# Reshaping a nanobody against an archaeal peptidase A2 domain

The target, a peptidase A2 domain-containing protein from a Thermoprotei archaeon: MKILYKRNMPIVRIRVKGLKGEKEYEAYLDTGASKCLVPEKDAEEIGLPYAGDMEIITGTGKDYIKLYKAIVKFLNKEYTILIFGKNLPEQAAIKAIVGRDILDNYKICFNGKAKEIEISELH

The starting binder, a 120-residue nanobody (VHH): DVQLVESGGGLVQAGGSLGLSCAASGTIFNVLFTGWYRQAPGKQREMVATSINGRNPEYADSAKGRFTISRDNAKNTVYLQMNSLKPEDTAVYYCNYVIRRSSSDMADYWGQGTQVTVSS

Backbone model:
């Protein structure tokens, strides 16, 4: 399957479901992220159950990030996974990330010249 | 309706072991997450262990290598094996289920808790 870039980025629409509701995002496909990420305020709003804190190493040193329990819909498939919750600046172009927790289920080709991704499930 | 009952808590000396059990009453379908949390007096409840779809456990750093979450589907029971216990492990331990009741409905259940006390 082929998907065109949005805003010159590999973006796919996802749906994240919790106890109180769900939200849709235009999410950046990020092979550098181990887990999906949504805003912390949204995780609390839609009632994603809290699943602990995780220590992460950033370019500026140690930090802590909250984990949440979620159902994530990506390309018409549902994934039951732990995701990161972190607030981003209000002006950020990207509010959500799809990490390797989902992406590792796929073969993905990023075509930067054509501004598209080719994506297929693994056998 | 689902009811969770923890058992296996008690008093143990540092370095000792305890096994906690969490029995679920009623018919349970589509269990998404099971987990153990703990709360010491004056502190917030914290995650100890979480299991996704009955597997792929995640542990708090304080529990890694010492605690093991497991499940017996036939008995609708979740376990926490705690080894090499320390005084800082003293808390009320709660089990948690997150289940899917329908395509759009998730439910979150908690037990009443079981006290674990680790003496030096």
């Amino acid at each position: 399957m082929k998907i065109l870039y949005k805003r010159n980025m590999p973006i796919v629409r996802i749906r994240v479901k919790g106890l109180k509701g769900e939200k849709e995002y235009e999410a950046y496909l990020d092979t550098g992220a181990s887990k999906c990420l949504v805003p912390e305020k949204d995780a609390e709003e839609i009632g994603l159950p809290y699943a602990g804190d995780m220590e992460i190493i950033t370019g500026t040193g140690k930090d802590y990030i909250k984990l949440y329990k979620a159902i994530v819909k990506f390309l018409n498939k549902e994934y039951t996974i732990l995701i990161f919750g972190k607030n981003l600046p209000e002006q950020a172009a990207i509010k959500a990330i799809v990490g390797r927790d989902i992406l590792d289920n796929y073969k993905i080709c990023f075509n930067g010249k054509a501004k598209e991704i080719e994506i297929s499930e693994l056998h | 309706d689902v009811q969770l009952v923890e058992s296996g808590g008690g008093l143990v000396q540092a370095g000792g072991s305890l096994g906690l059990s969490c029995a679920a009453s009623g018919t349970i379908f589509n269990v998404l997450f099971t987990g153990w949390y703990r709360q010491a007096p004056g502190k917030q409840r914290e995650m100890v262990a979480t299991s996704i779809n009955g597997r792929n456990p995640e542990y708090a750093d304080s529990a890694k290598g010492r605690f093991t979450i497991s499940r017996d589907n036939a008995k609708n029971t979740v376990y926490l094996q705690m080894n090499s216990l320390k005084p800082e492990d003293t808390a009320v331990y709660y089990c948690n289920y997150v289940i899917r009741r329908s395509s759009s409905d998730m439910a979150d259940y908690w037990g009443q808790g079981t006290q674990v006390t680790v003496s030096s």

The site lay mostly on the target's strands and loops, where hydrophobic L19, I71, I81 and L82 sat among charged K17, K69 and E78. The nanobody met it with all three binding loops (CDRs) and part of its framework. Numbering is sequential along each chain, not by an antibody scheme.

Every structure and outcome here came from computer prediction, not from the bench. Each design was built on and compared with the reference, the best design up to that point.

## 1. Positions 103 and 106

S to E at position 103 and M to I at position 106 left a much weaker predicted binder. In the binder's CDR3, S103 had only grazed target K17, while M106 lay against target K17, G18, L19 and I71. The new design could not be placed reliably, so there were no new contacts to tell the two replacements apart. The starting design remained the reference.

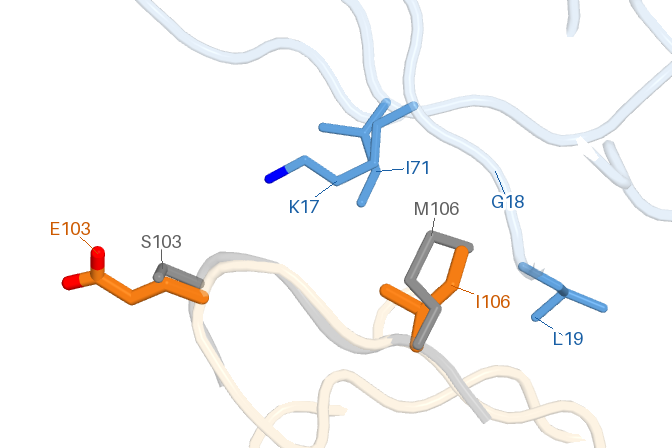
M to I at 106 and S to E at 103, with old side chains in gray, new ones in orange and target K17, G18, L19 and I71 in blue. Only one of the repeated predictions is pictured each time, with dashes for its possible hydrogen bonds; some don't hold up in repeat predictions, and the text doesn't count them.

## 2. Positions 50 and 58

Modelled binding after T to S at position 50 and E to P at position 58 was far worse than the reference's. Both original CDR2 residues had touched target L82, and E58 also formed a salt bridge with target K35. Serine drops a methyl group and proline constrains the backbone, either of which might explain why no dependable pose emerged. Neither was kept.

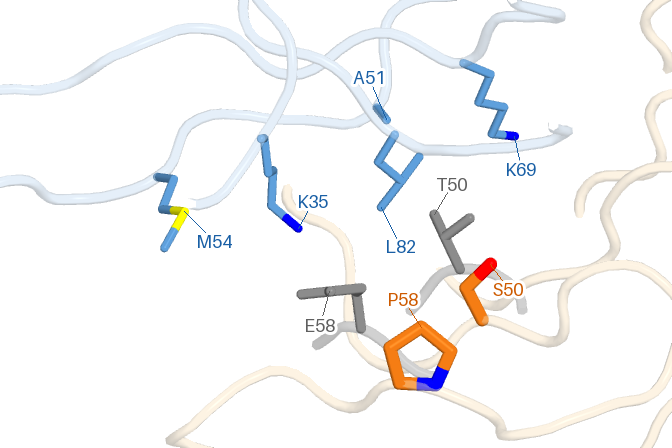
E to P at 58 and T to S at 50, with target K35, K69 and L82.

## 3. Positions 33 and 106

The design with F to W at position 33 and M to Q at position 106 looked like a big step backward in the prediction, with no trustworthy pose. Binder F33, in CDR1, had nestled against target K69, T80, I81 and L82. Tryptophan may have been too bulky there, and glutamine too polar for the patch around target L19 and I71. Both were dropped.

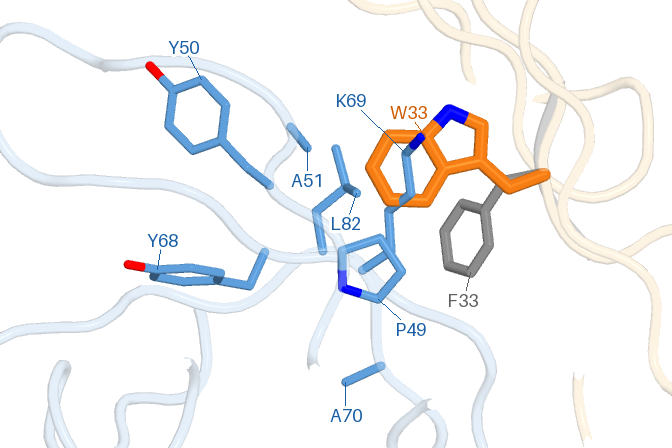
F to W at 33, overlaid on the reference pose, with target A51, K69, A70 and L82.

## 4. Positions 32, 33 and 104

L to I at position 32, F to R at position 33 and S to T at position 104 gave a far weaker predicted binder, with an uncertain placement. Binder L32 had rested on target I71 and T80, and S104 had brushed target K17. Their replacements were conservative, making arginine the likeliest suspect: it would bring a positive charge near target K69. The reference stood.

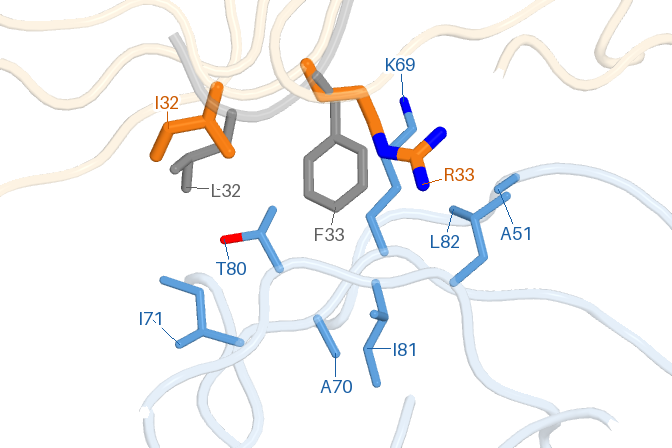
F to R at 33 and L to I at 32, overlaid on the reference pose, with target K69, I71, T80 and L82.

## 5. Positions 34 and 107

With T to A at position 34 and A to G at position 107, predicted binding beat the reference's. Position 34, in CDR1, made no lasting target contact either way, and position 107, in CDR3, still only skimmed target L19.

The changes came elsewhere. Binder R55 gained contact with target I81 and a hydrogen bond to the backbone of target D101, and binder D108 reached target P49. Binder R100 lost target I71, and M106 lost target K17. The smaller side chains perhaps let the loops resettle. This design became the reference.

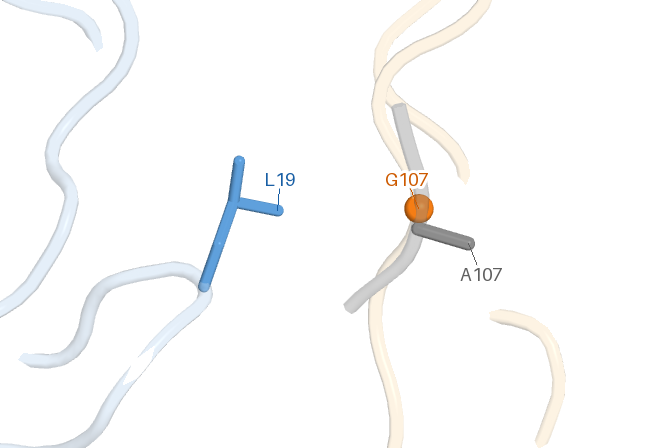
A to G at 107, with target L19.

## 6. Positions 33 and 108

F to K at position 33 with D to R at position 108 looked like a major setback in the model, and no reliable pose was found. Lysine removed the ring that had lain against target K69, T80, I81 and L82. Arginine reversed the charge of a CDR3 residue touching target L19 and P49. Extra positive charge near target K69 may have hurt, and both were discarded.

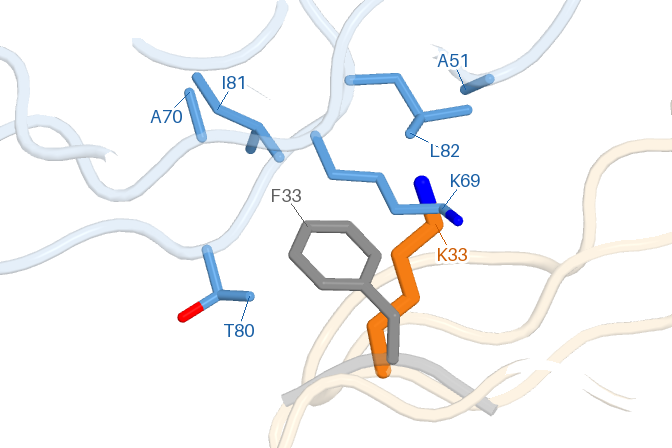
F to K at 33, overlaid on the reference pose, with target K69, T80, I81 and L82.

## 7. Positions 58 and 108

E to F at position 58 and D to F at position 108 left a much weaker predicted binder. Binder F58 gave up the salt bridge to target K35 and lay against target L67 and L82, while F108 kept the contacts with target L19 and P49. Elsewhere, binder F33, Y37 and V98 lost target L82, A51 and P49, respectively. The rings may have nudged the binder out of its fit, and neither was kept.

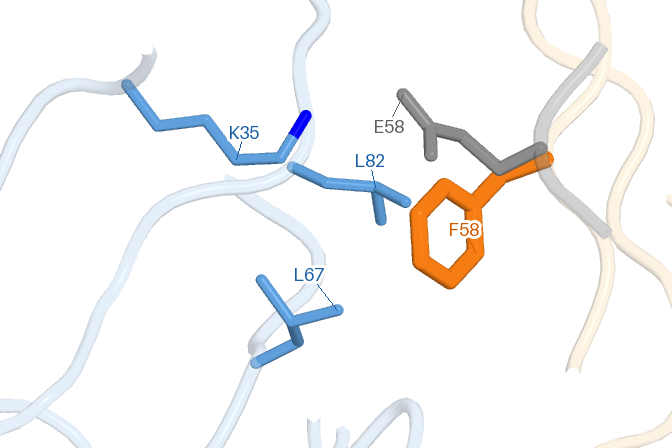
E to F at 58, with target K35, L67 and L82.

## 8. Positions 53, 106 and 108

Computed binding after N to D at position 53, M to I at position 106 and D to E at position 108 was better than the reference's. Binder D53, in CDR2, now lightly touched target T80. I106 kept methionine's contacts with target G18, L19 and I71, and E108 stayed on target L19 and P49.

Such similar contacts did not explain the gain, but all three replacements went forward. Since isoleucine was tolerated here, design 1 probably suffered from its glutamate at 103 or its different background.

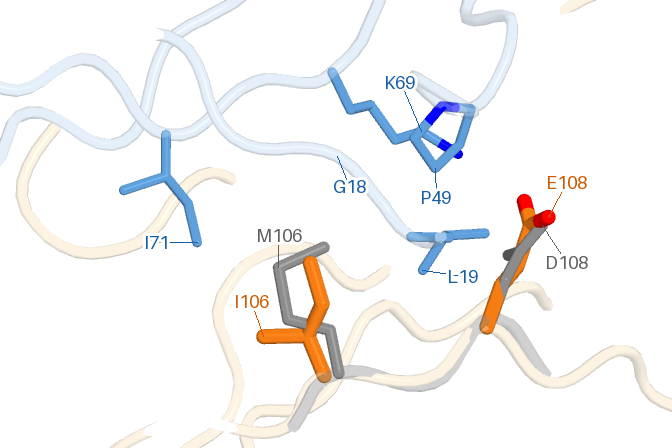
M to I at 106 and D to E at 108, with target G18, L19, P49 and I71.

## 9. Positions 29 and 104

F to L at position 29 with S to E at position 104 looked like a wash in the prediction. Position 29, in CDR1, stayed clear of the target. Binder E104 kept serine's backbone hydrogen bond to target K17 and added a salt bridge to it. Surface salt bridges often barely repay the cost of shedding water, which may have applied here. The reference was unchanged.

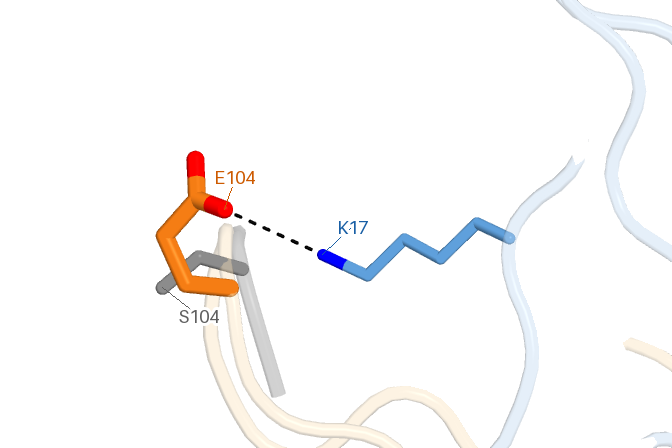
S to E at 104, with target K17.

## 10. Positions 52 and 100

I to Q at position 52 and R to K at position 100 produced a weaker predicted binder. In CDR2, I52 had touched target T80 and L82, but Q52 reached only T80. Binder K100 preserved the salt bridge with target E78 and avoided arginine's close approach to the like-charged target K17.

Binder I106 traded target G18 for K17, while Y37 lost target A51 and E108 lost target L19. Poorer hydrophobic packing plausibly explained the decline, and the pair was dropped.

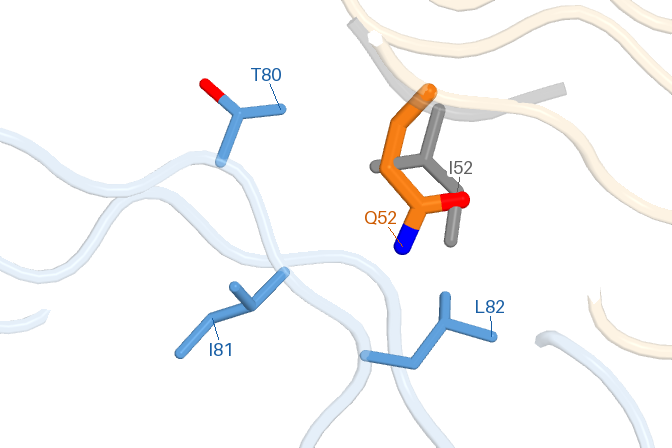
I to Q at 52, with target T80, I81 and L82.

## 11. Positions 58 and 99

Predicted binding after E to A at position 58 and I to V at position 99 surpassed the reference's. Binder A58 lost the salt bridge to target K35 and hardly reached target L82. Position 99, in CDR3, had no steady contact before or after. Binder L32, F33 and Y37 also lost target T80, L82 and A51, respectively.

These losses did not explain the improvement, but they suggested that the K35 bridge was dispensable and that design 7 had more against it than lost contacts. This became the reference.

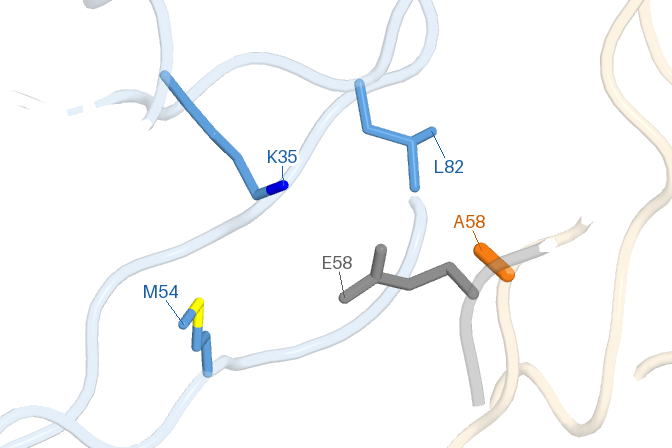
E to A at 58, with target K35, M54 and L82.

## 12. Positions 33 and 100

The design with F to L at position 33 and R to Q at position 100 looked like a long step backward in the model, with no credible pose. Leucine is hydrophobic but lacks the flat ring that had covered target K69, T80 and I81. Neutral glutamine cannot replace arginine's salt bridge to target E78. Either loss might have sufficed, and the reference stayed.

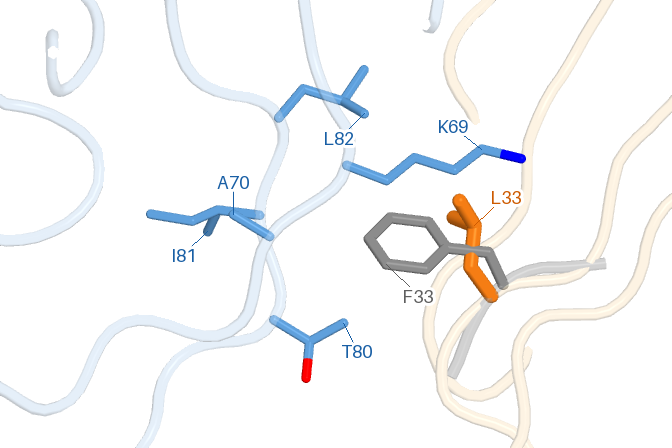
F to L at 33, overlaid on the reference pose, with target K69, T80 and I81.

## 13. Positions 33, 53 and 55

F to H at position 33, D to S at position 53 and R to K at position 55 left a far weaker predicted binder whose placement was uncertain. Histidine offered target K69, T80 and I81 a smaller, more polar ring. Binder D53 had only skimmed target T80, but R55 had touched target I81 and hydrogen-bonded to the backbone of target T80 and D101. Lysine might struggle to bridge both. None was kept.

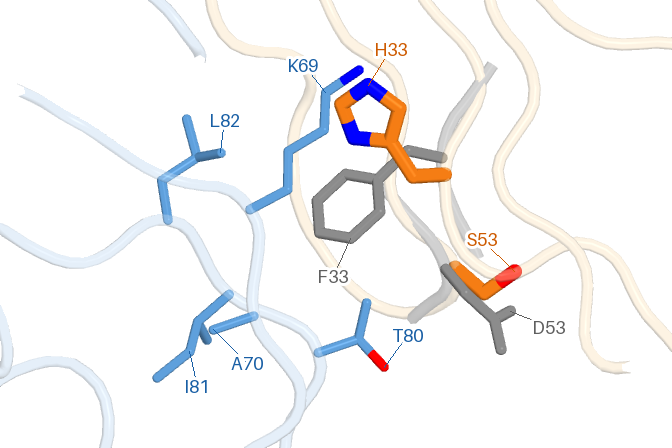
F to H at 33 and D to S at 53, overlaid on the reference pose, with target K69, T80 and I81.

## 14. Positions 32, 100 and 106

Modelled binding after L to F at position 32, R to F at position 100 and I to A at position 106 fell far below the reference's, and the pose was unreliable. Binder L32 and I106 had both touched target I71, with I106 also covering target L19. Enlarging one and shrinking the other may have spoiled that fit, while F100 could not form the salt bridge with target E78. All three were discarded.

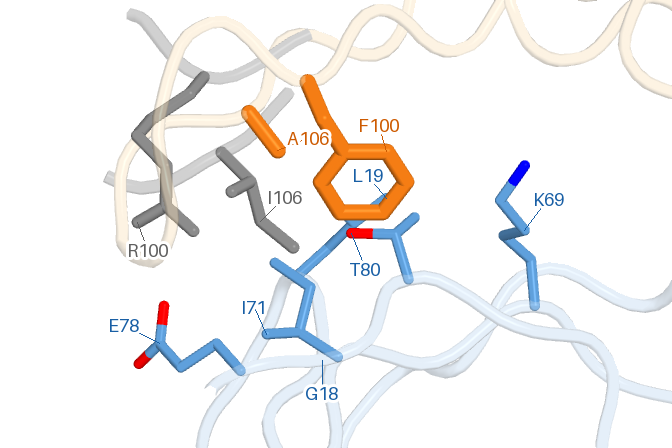
R to F at 100 and I to A at 106, with target L19, I71 and E78.

## 15. Positions 98 and 104

V to A at position 98 with S to R at position 104 looked like a large predicted setback, with no dependable pose. In CDR3, V98 had only grazed target P49 and K69, though it may have supported the loop. Binder S104 had hydrogen-bonded through its backbone to target K17. Arginine there may have repelled that lysine, which would fit glutamate being tolerated in design 9. Neither was kept.

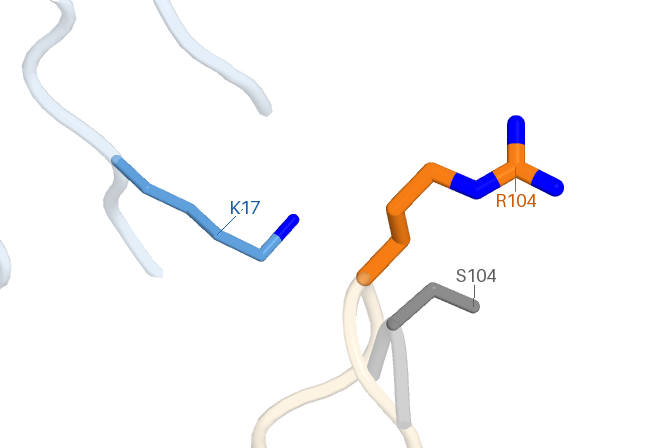
S to R at 104, overlaid on the reference pose, with target K17.

## The best design

Design 11 was the best overall, with a confidently modelled interface and far better predicted binding than the start. It combined the replacements from designs 5, 8 and 11.

Its sequence: DVQLVESGGGLVQAGGSLGLSCAASGTIFNVLFAGWYRQAPGKQREMVATSIDGRNPAYADSAKGRFTISRDNAKNTVYLQMNSLKPEDTAVYYCNYVVRRSSSDIGEYWGQGTQVTVSS

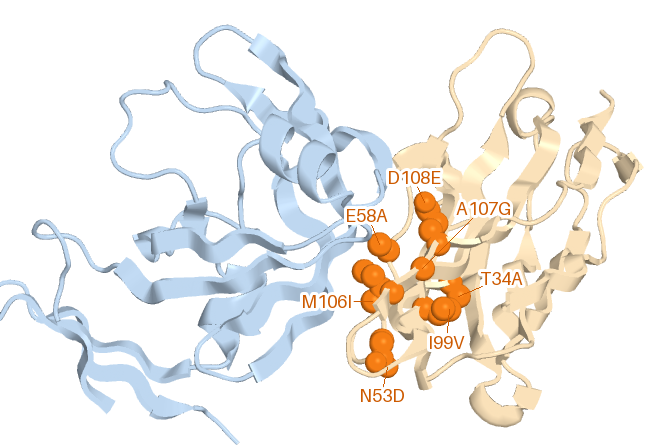
The final complex, with the target in pale blue, the binder in pale orange and side chains that differ from the start as orange spheres.

## What this target wants

The predictions favored a hydrophobic center: binder F33 against target K69, T80 and I81, L32 on target I71, I52 on target T80 and L82, and a sizeable nonpolar residue at 106 over target L19 and I71. In the framework, M47 rested on target A51.

Polar contacts surrounded that center. Binder Y37 and N96 hydrogen-bonded to target K69, and Y37 also to the backbone of target Y50. Binder R55 held the backbone of target T80 and D101, R100 paired with target E78, and the backbone of S104 met target K17. The best design also had an acidic residue at 108 and small ones at 34, 58 and 107.

The predictions argued against replacing F33, removing the positive charge at 100, putting glutamine at 52 or 106, adding arginine at 104 or 108, or placing rings at both 58 and 108. Since replacements always came in groups, each of these preferences remains an inference.